# Editing a minibinder against ATP synthase subunit delta

The target is ATP synthase subunit delta from Candidatus Egerieicola, or possibly one domain of it: MTPTAVNYAEALYELKIPLTAVQTAEEIFSGNPQLQKALENPVVSQGEKDALIPRIFPKESVNLLRVLCSHSCIRLLSQVRQAYEDLIRQKNQVLRATLTCVTPPDGATQARLTEFIRKKHHANEVELDIVQDSSLVGGFILSCGDSIYDWSLSGRIQRMKQTLTRR

The starting binder has 66 residues: GDQEIYIIIIELLELAQEAKEEIRKADGDEAEFYYFIAEFLLEQVRQLIEILKKRRAKRRRKRRKQ

Here is the predicted structure of the unmutated complex.
Amino acid sequence: MTPTAVNYAEALYELKIPLTAVQTAEEIFSGNPQLQKALENPVVSQGEKDALIPRIFPKESVNLLRVLCSHSCIRLLSQVRQAYEDLIRQKNQVLRATLTCVTPPDGATQARLTEFIRKKHHANEVELDIVQDSSLVGGFILSCGDSIYDWSLSGRIQRMKQTLTRR
Amino acid sequence: GDQEIYIIIIELLELAQEAKEEIRKADGDEAEFYYFIAEFLLEQVRQLIEILKKRRAKRRRKRRKQ
């Protein structure tokens, strides 16, 4: 993967361009040899390319294609699509979290917790599962990936027992 | 029983105080997280207090019928 294609993919991500638009643009370009020749041909003016592109390609991809043509980089489109797929796959990793508690919190509290988890673990999305468990006695346990945040009374009691049995 | 609930309330208050102490040691988003933990634990305390109030009211009605 070339550094240029990676830089274009990063820009697409920051601009929130739909991956499907980039994929469709690449399919159209790859499936039409005459279109490839037209957009790659330096004799065709940038003005002519800029007029043609919005008639053929998804609107969300038009600026990408115009920029690629103006920099003589349209041949990199498949590499840009691949880099963007890889970047989105990397960024869309969903963090699974479990909140174990005696009484489930309301939806607003769950949303606040989800946002804190997302920020703390640098996740793109968080799926929060609520498990109701009266054996905790009170408090809660939050499990996020490999991290455990035990703010339960059952955990507190167990730590006290371990301290006492050491003598 | 009421005594068991009272003990749970005291332990939850102590756990919430532990979270509050962590706020002073933390910065930014970490401090906000400990603040959220403390609020969540204190809400559980409020719910248990409501249970005790209902039990006390039920017990007072039972005594008046005798």

The binder meets the site with two helices. Helix 1 lies against target V137, G138, W151 and L153, with glutamates facing R156. Helix 2 covers a largely hydrophobic surface including target L99, P105, L113, F116 and F140, bordered by the positively charged R112, K119 and K120.

All structures and binding outcomes here are computed, not measured. Each candidate is made from the parent sequence, meaning the best design so far, and edits always refer to binder residues.

## 1. I8V, L12F, D29S, Y34H

In helix 1, I8 rests on target V137, and L12 on G138 and L153. In helix 2, D29 grazes target K119 and Y34 meets W151. What do these edits do to affinity?

Prediction: They lower it sharply. F12 and H34 keep the same partners, V8 only brushes target L153, and S29 grazes F116. Binder F40 also loses target L99. The bulkier F12 may shift the helices, but no edit is isolated.

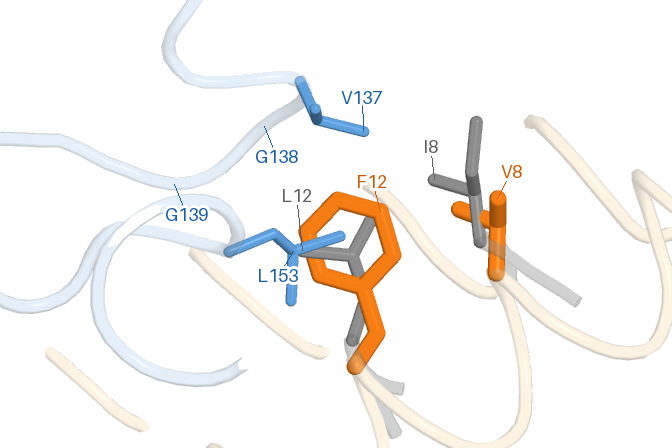
L12F and I8V near target V137, G138 and L153, with old side chains gray, new ones orange and target residues blue. Only one of the repeated predictions is pictured each time, with dashes for its possible hydrogen bonds; the text goes by what most predictions agree on, which may be fewer bonds.

## 2. L15E, Y34F, E39Y, F40W

L15 and Y34 touch target W151, E39 forms a salt bridge with R112, and F40 sits against L99, P105 and F140. True or false: these edits would cost some binding?

Prediction: True, much is lost. W40 adds target C101 and T109, and E15 adds L153 and R156, while Y39 gives up the salt bridge. Wider contact may not repay crowding at position 40 or placing a charge against hydrophobic side chains.

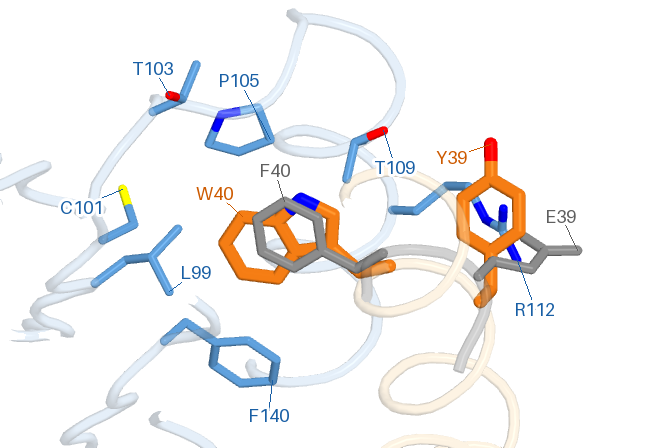
F40W and E39Y with target L99, P105, R112 and F140.

## 3. E18K, A19L

In helix 1, E18 pairs with target R156 and A19 lies against W151. How does this candidate stack up against the parent sequence on binding?

Prediction: Far behind it. K18 has no stable partner, and L19 still touches target W151. Lysine may be repelled by R156, and leucine may need more room than alanine leaves.

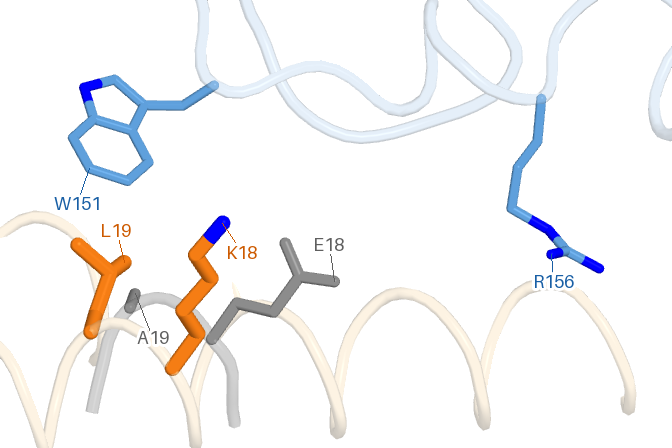
E18K and A19L beside target W151 and R156.

## 4. I8A, Y34F

I8 contacts target V137, and Y34 leans on W151. How would you characterise the effect of trimming both?

Prediction: Unfavourable; binding suffers. A8 only skims target V137 and L153, while F34 stays on W151. The contacts do not settle whether the smaller side chain or the missing hydroxyl is responsible.

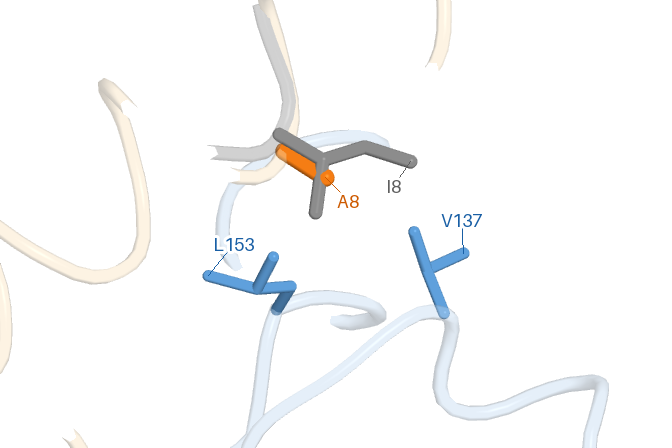
I8A beside target V137 and L153.

## 5. E18D, A19Y

E18 bridges to target R156, and the methyl group of A19 meets W151. Hypothetically, would a shorter acid and a large ring make binding worse or better?

Prediction: Much worse. The candidate has no reliable modelled placement, so new contacts cannot be read. Tyrosine could crowd target W151, and aspartate could fall short of R156.

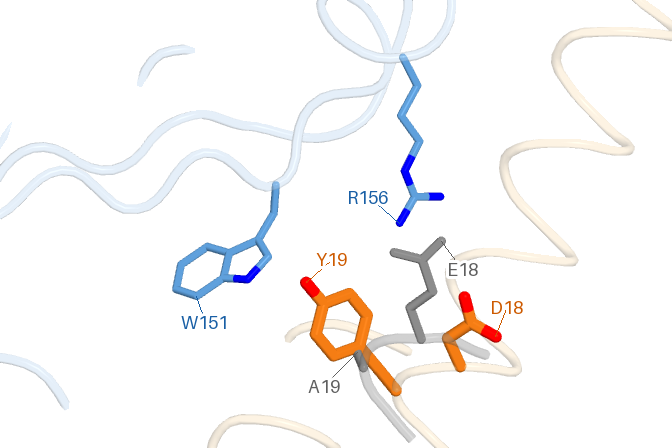
A19Y and E18D with target W151 and R156.

## 6. E14S, A19M, F36W, L41W

E14 pairs with target R156, A19 touches W151, and L41 touches F140. Binder F36 spans target T109, R112, L113 and F116. What happens to affinity when these edits are introduced?

Prediction: Affinity falls steeply, and the binding geometry is uncertain. Enlarging three interface side chains may overfill the space, while serine removes a charge that complemented target R156.

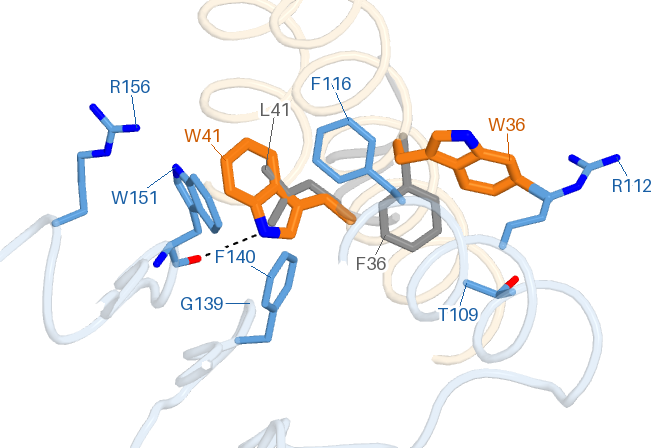
F36W and L41W with target R112, F116, F140 and W151.

## 7. A19I, I37M

A19 and I37 reach target W151 from different helices, and I37 also meets F140. What do these edits do to affinity?

Prediction: They lower it greatly. I19 stays on target W151, but M37 keeps only F140. Binder F33 loses target F116, and E39 loses R112. Every enlargement of A19 so far accompanies a large predicted loss, suggesting a tight space, though other edits are always present.

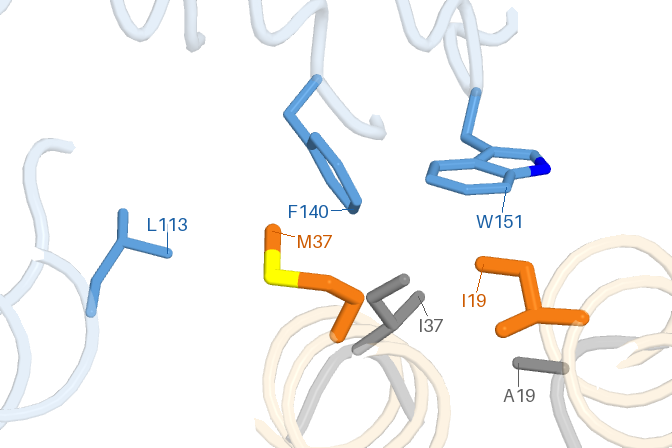
I37M and A19I near target L113, F140 and W151.

## 8. F33R, E39F

In helix 2, F33 nestles among target F116, K120, L142 and Y149, while E39 pairs with R112. True or false: these edits would weaken binding?

Prediction: True, and severely. No dependable bound arrangement emerges. Arginine probably suits this greasy patch beside a lysine poorly, and phenylalanine cannot replace a salt bridge.

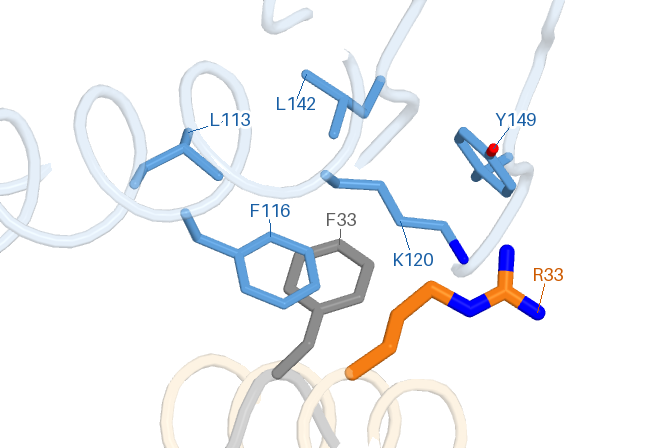
F33R among target F116, K120, L142 and Y149.

## 9. E22R, F36I, E39D, E43Q

E22 and E43 have no lasting target contacts. F36 covers target T109, R112, L113 and F116, and E39 bridges to R112. How does this candidate compare with the parent sequence on binding?

Prediction: Ahead of it. R22 lies against target W151, I36 keeps R112 and L113, and D39 hydrogen-bonds to T109. Q43 hydrogen-bonds to target T109 and D106, including the D106 backbone. Binder E32 now pairs with target R112, and F40 adds C101 and P104.

A neutral amide plausibly suits the acidic D106 better than glutamate does, and arginine can stack on a tryptophan ring. No single edit can be credited, and all four enter the parent sequence.

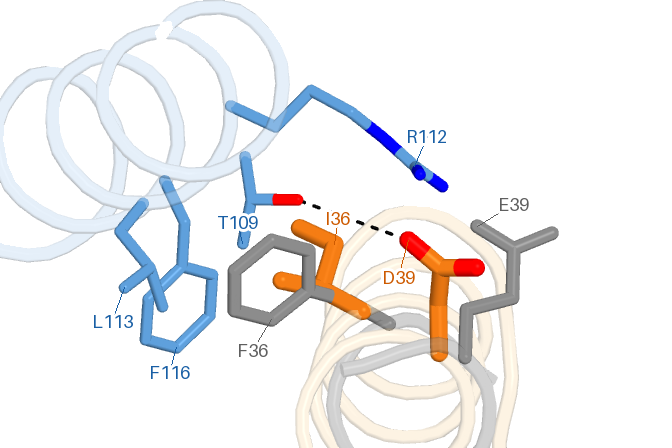
F36I and E39D with target T109, R112, L113 and F116.

## 10. I37L, Q44W

I37 touches target F140 and W151. Q44 lies against the target loop at G139 and hydrogen-bonds to its backbone. How would you characterise the effect of these edits?

Prediction: Strongly unfavourable, with no trustworthy placement of the binder. Tryptophan may be too bulky so close to the loop, although leucine's different branching could also matter.

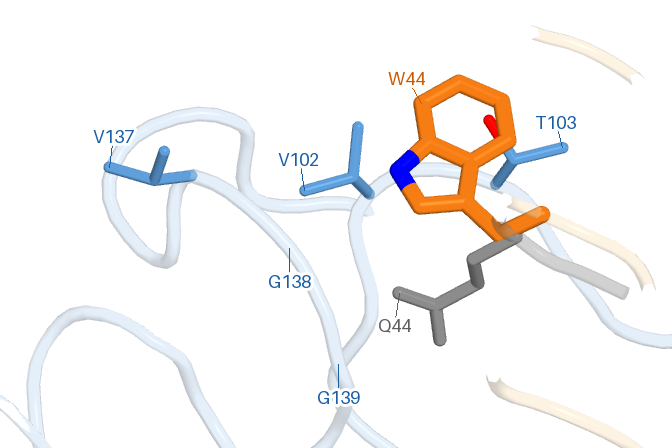
Q44W near target V102, T103 and G139.

## 11. D29L, Y35R

In helix 2, D29 only grazes target F116 and K119, and Y35 brushes R112. Hypothetically, would these edits make binding worse or better?

Prediction: Better. L29 settles against target F116, K119 and K120. R35 remains marginal, and binder D39 loses its hydrogen bond to target T109. Leucine probably benefits from covering the aromatic ring and the lysines' hydrocarbon stems, though its effect is not isolated. Both edits join the parent sequence.

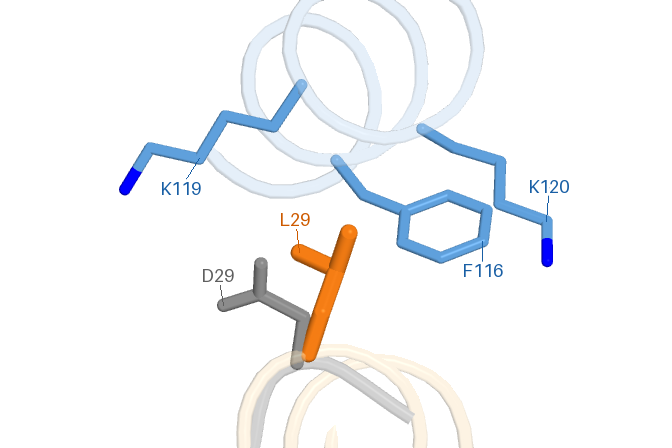
D29L beside target F116, K119 and K120.

## 12. I8T, I10L

I8 rests on target V137, while I10 has no regular target partner. What happens to affinity with these edits?

Prediction: Affinity holds roughly steady. T8 lightly touches target V137 and L153, and L10 stays out of contact. Close contact with V137 therefore seems dispensable here. The parent sequence is kept.

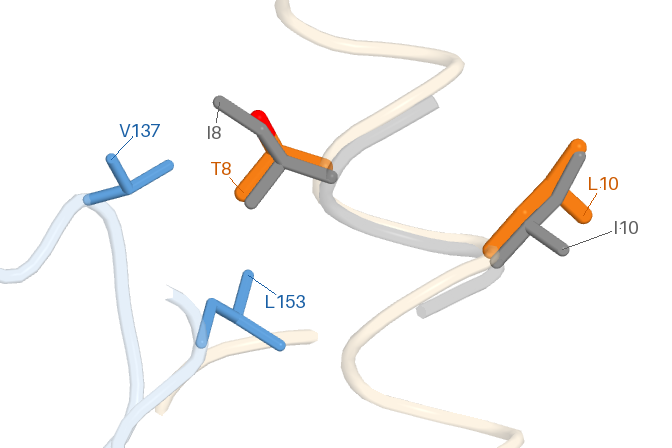
I8T and I10L with target V137 and L153.

## 13. F40L, Q44R

F40 sits among target L99, C101, P104, P105, T109 and F140, and Q44 bonds to the G139 backbone. What do these edits do to affinity?

Prediction: They lower it substantially. L40 keeps only target P105, T109 and F140. R44 turns to target V102 and hydrogen-bonds to T103, while binder Q43 loses its bonds to D106. Leucine may underfill the pocket, and the long arginine may disturb the fit along the loops.

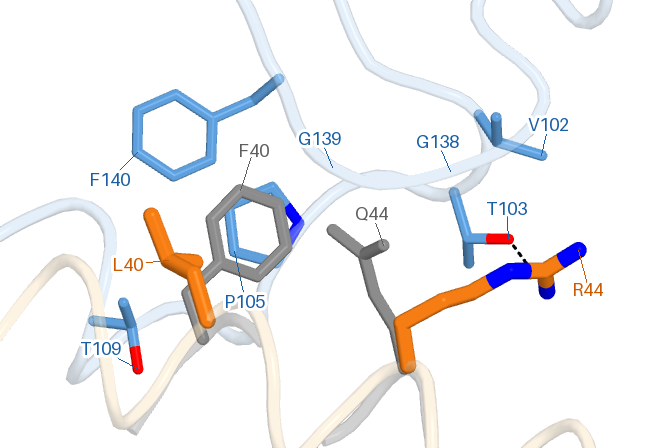
F40L and Q44R with target T103, P105, G139 and F140.

## 14. I37A, Q44G

I37 contacts target F140 and W151, and Q44 holds on to G139. True or false: cutting both back would cost some binding?

Prediction: False; binding is about the same. A37 keeps target F140, and G44 makes no lasting contact. Binder F33 leaves target L142 and gains F140 and W151, perhaps compensating for the smaller residue at 37. The G139 hydrogen bond appears optional in this setting. Neither edit is carried forward.

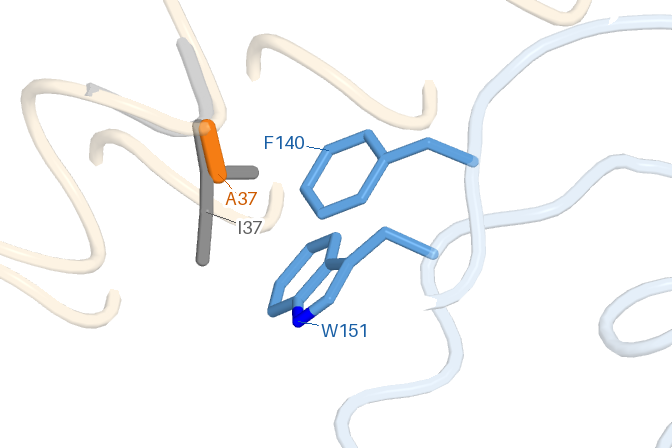
I37A beside target F140 and W151.

## 15. I36E, F40Q, Q43E, Q44Y

I36 touches target R112 and L113, and F40 fills the pocket by L99 and F140. Q43 bonds to target D106 and T109, and Q44 to G139. How does this candidate stack up against the parent sequence on binding?

Prediction: Far behind it, with its position on the target unresolved. Likely burdens include polar groups on hydrophobic surfaces, an acid facing target D106 and a large ring beside G139.

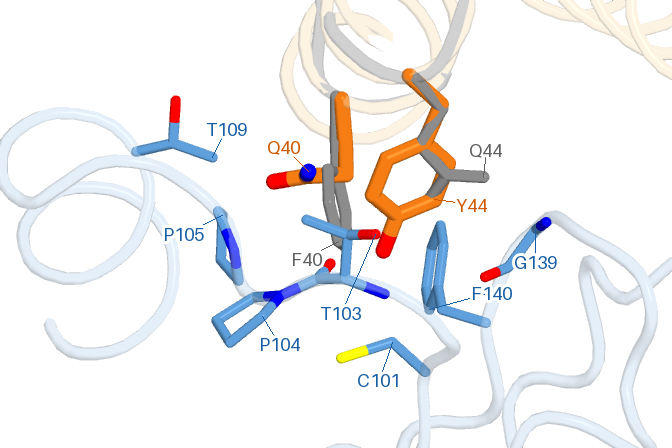
F40Q and Q44Y, overlaid on the parent's pose, near target C101, P105, G139 and F140.

## 16. I8W, Q44H

I8 and Q44 meet the same target loop, at V137 and G139 respectively. How would you characterise the effect of putting rings at both positions?

Prediction: Unfavourable; binding suffers badly. W8 reaches target V137 and I157, while H44 skims the loop without the hydrogen bond. Binder F40 loses target P104, and Q47 loses T103. Since glycine at 44 is tolerated in candidate 14, awkward bulk at either position seems a likelier cause than the missing bond.

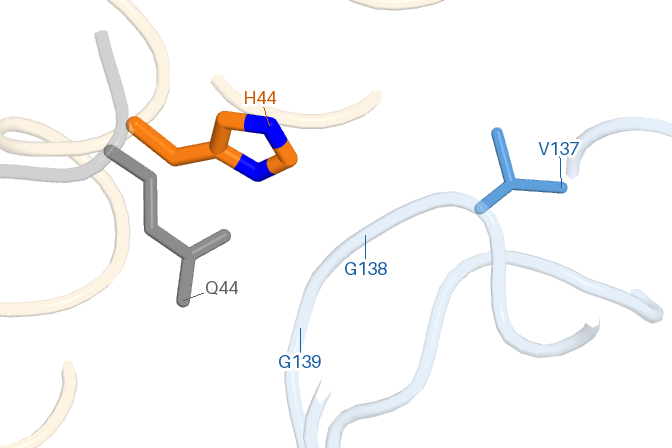
Q44H beside target V137, G138 and G139.

## 17. A19E, L29V, L41E, Q47M

A19 meets target W151, and L29 covers F116, K119 and K120. L41 brushes target G139, F140 and W151, while Q47 rests on T103. Would these edits make binding worse or better?

Prediction: Far worse. E19 and M47 keep their partners, V29 retains only target F116, and E41 has no stable contact. Binder L15 also loses target W151. Acids near the aromatic surface, extra bulk at 19 and shorter reach at 29 may all contribute.

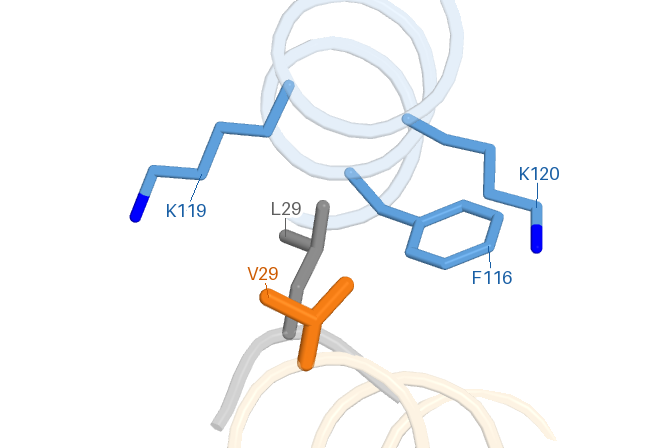
L29V with target F116, K119 and K120.

## 18. L15I, E18K, D39H, F40R

L15 touches target W151, E18 and D39 form salt bridges with R156 and R112 respectively, and binder F40 occupies the hydrophobic pocket. What happens to affinity when these edits are made?

Prediction: Affinity drops sharply, and no convincing bound structure results. The candidate removes acids that face target arginines and puts a charge where a buried ring sat, either of which could explain the loss.

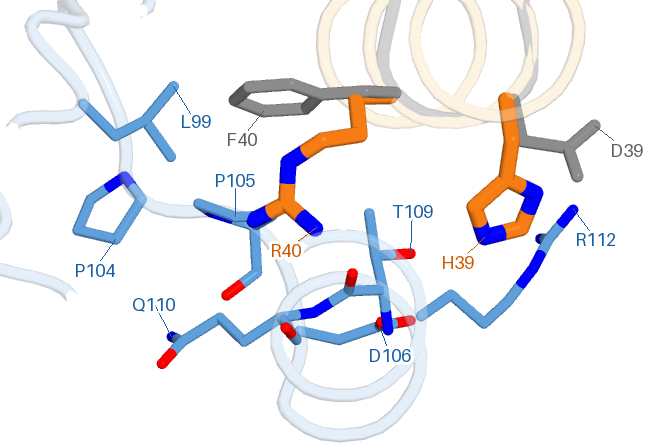
F40R and D39H, overlaid on the parent's pose, near target L99, P105, D106 and R112.

## What this target wants from a binder

The best design carries E22R, F36I, E39D and E43Q from candidate 9, plus D29L and Y35R from candidate 11. It is predicted to bind far better than the starting binder, and its interface is modelled with confidence.

Its sequence is: GDQEIYIIIIELLELAQEAKERIRKADGLEAEFYRIIADFLLQQVRQLIEILKKRRAKRRRKRRKQ

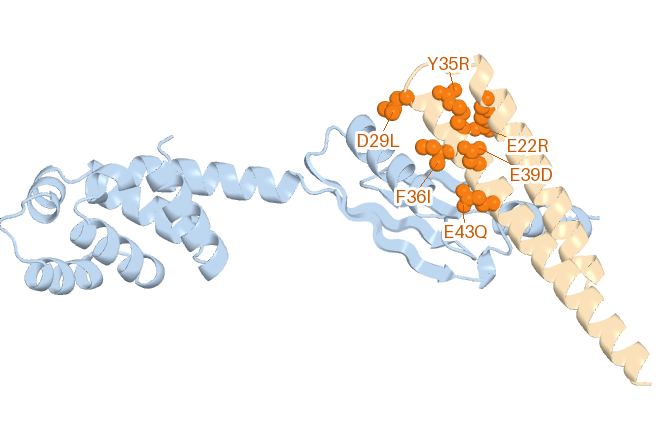
The final complex, with the target pale blue, the binder pale orange and side chains that differ from the start as orange spheres.

The predictions favour a hydrophobic face on helix 2: L29 against target F116 and the nearby lysines, F33 against F116, L142 and Y149, I36 against R112 and L113, and F40 in the pocket around L99, P105 and F140. Around target W151, they favour binder L15, R22, Y34 and a small A19.

At the polar edges, they favour acids at binder positions 11, 14 and 18 facing target R156, acids at 32 and 39 facing R112, and a neutral amide at 43 for D106 and T109. Threonine at 8 appears tolerated, as does alanine at 37 together with glycine at 44.

The predictions argue against enlarging A19, replacing F40, reversing the charge at 18, placing rings or arginine at 44, and putting charges at 33 or 41. Because every candidate combines edits, these preferences for individual positions remain inferences.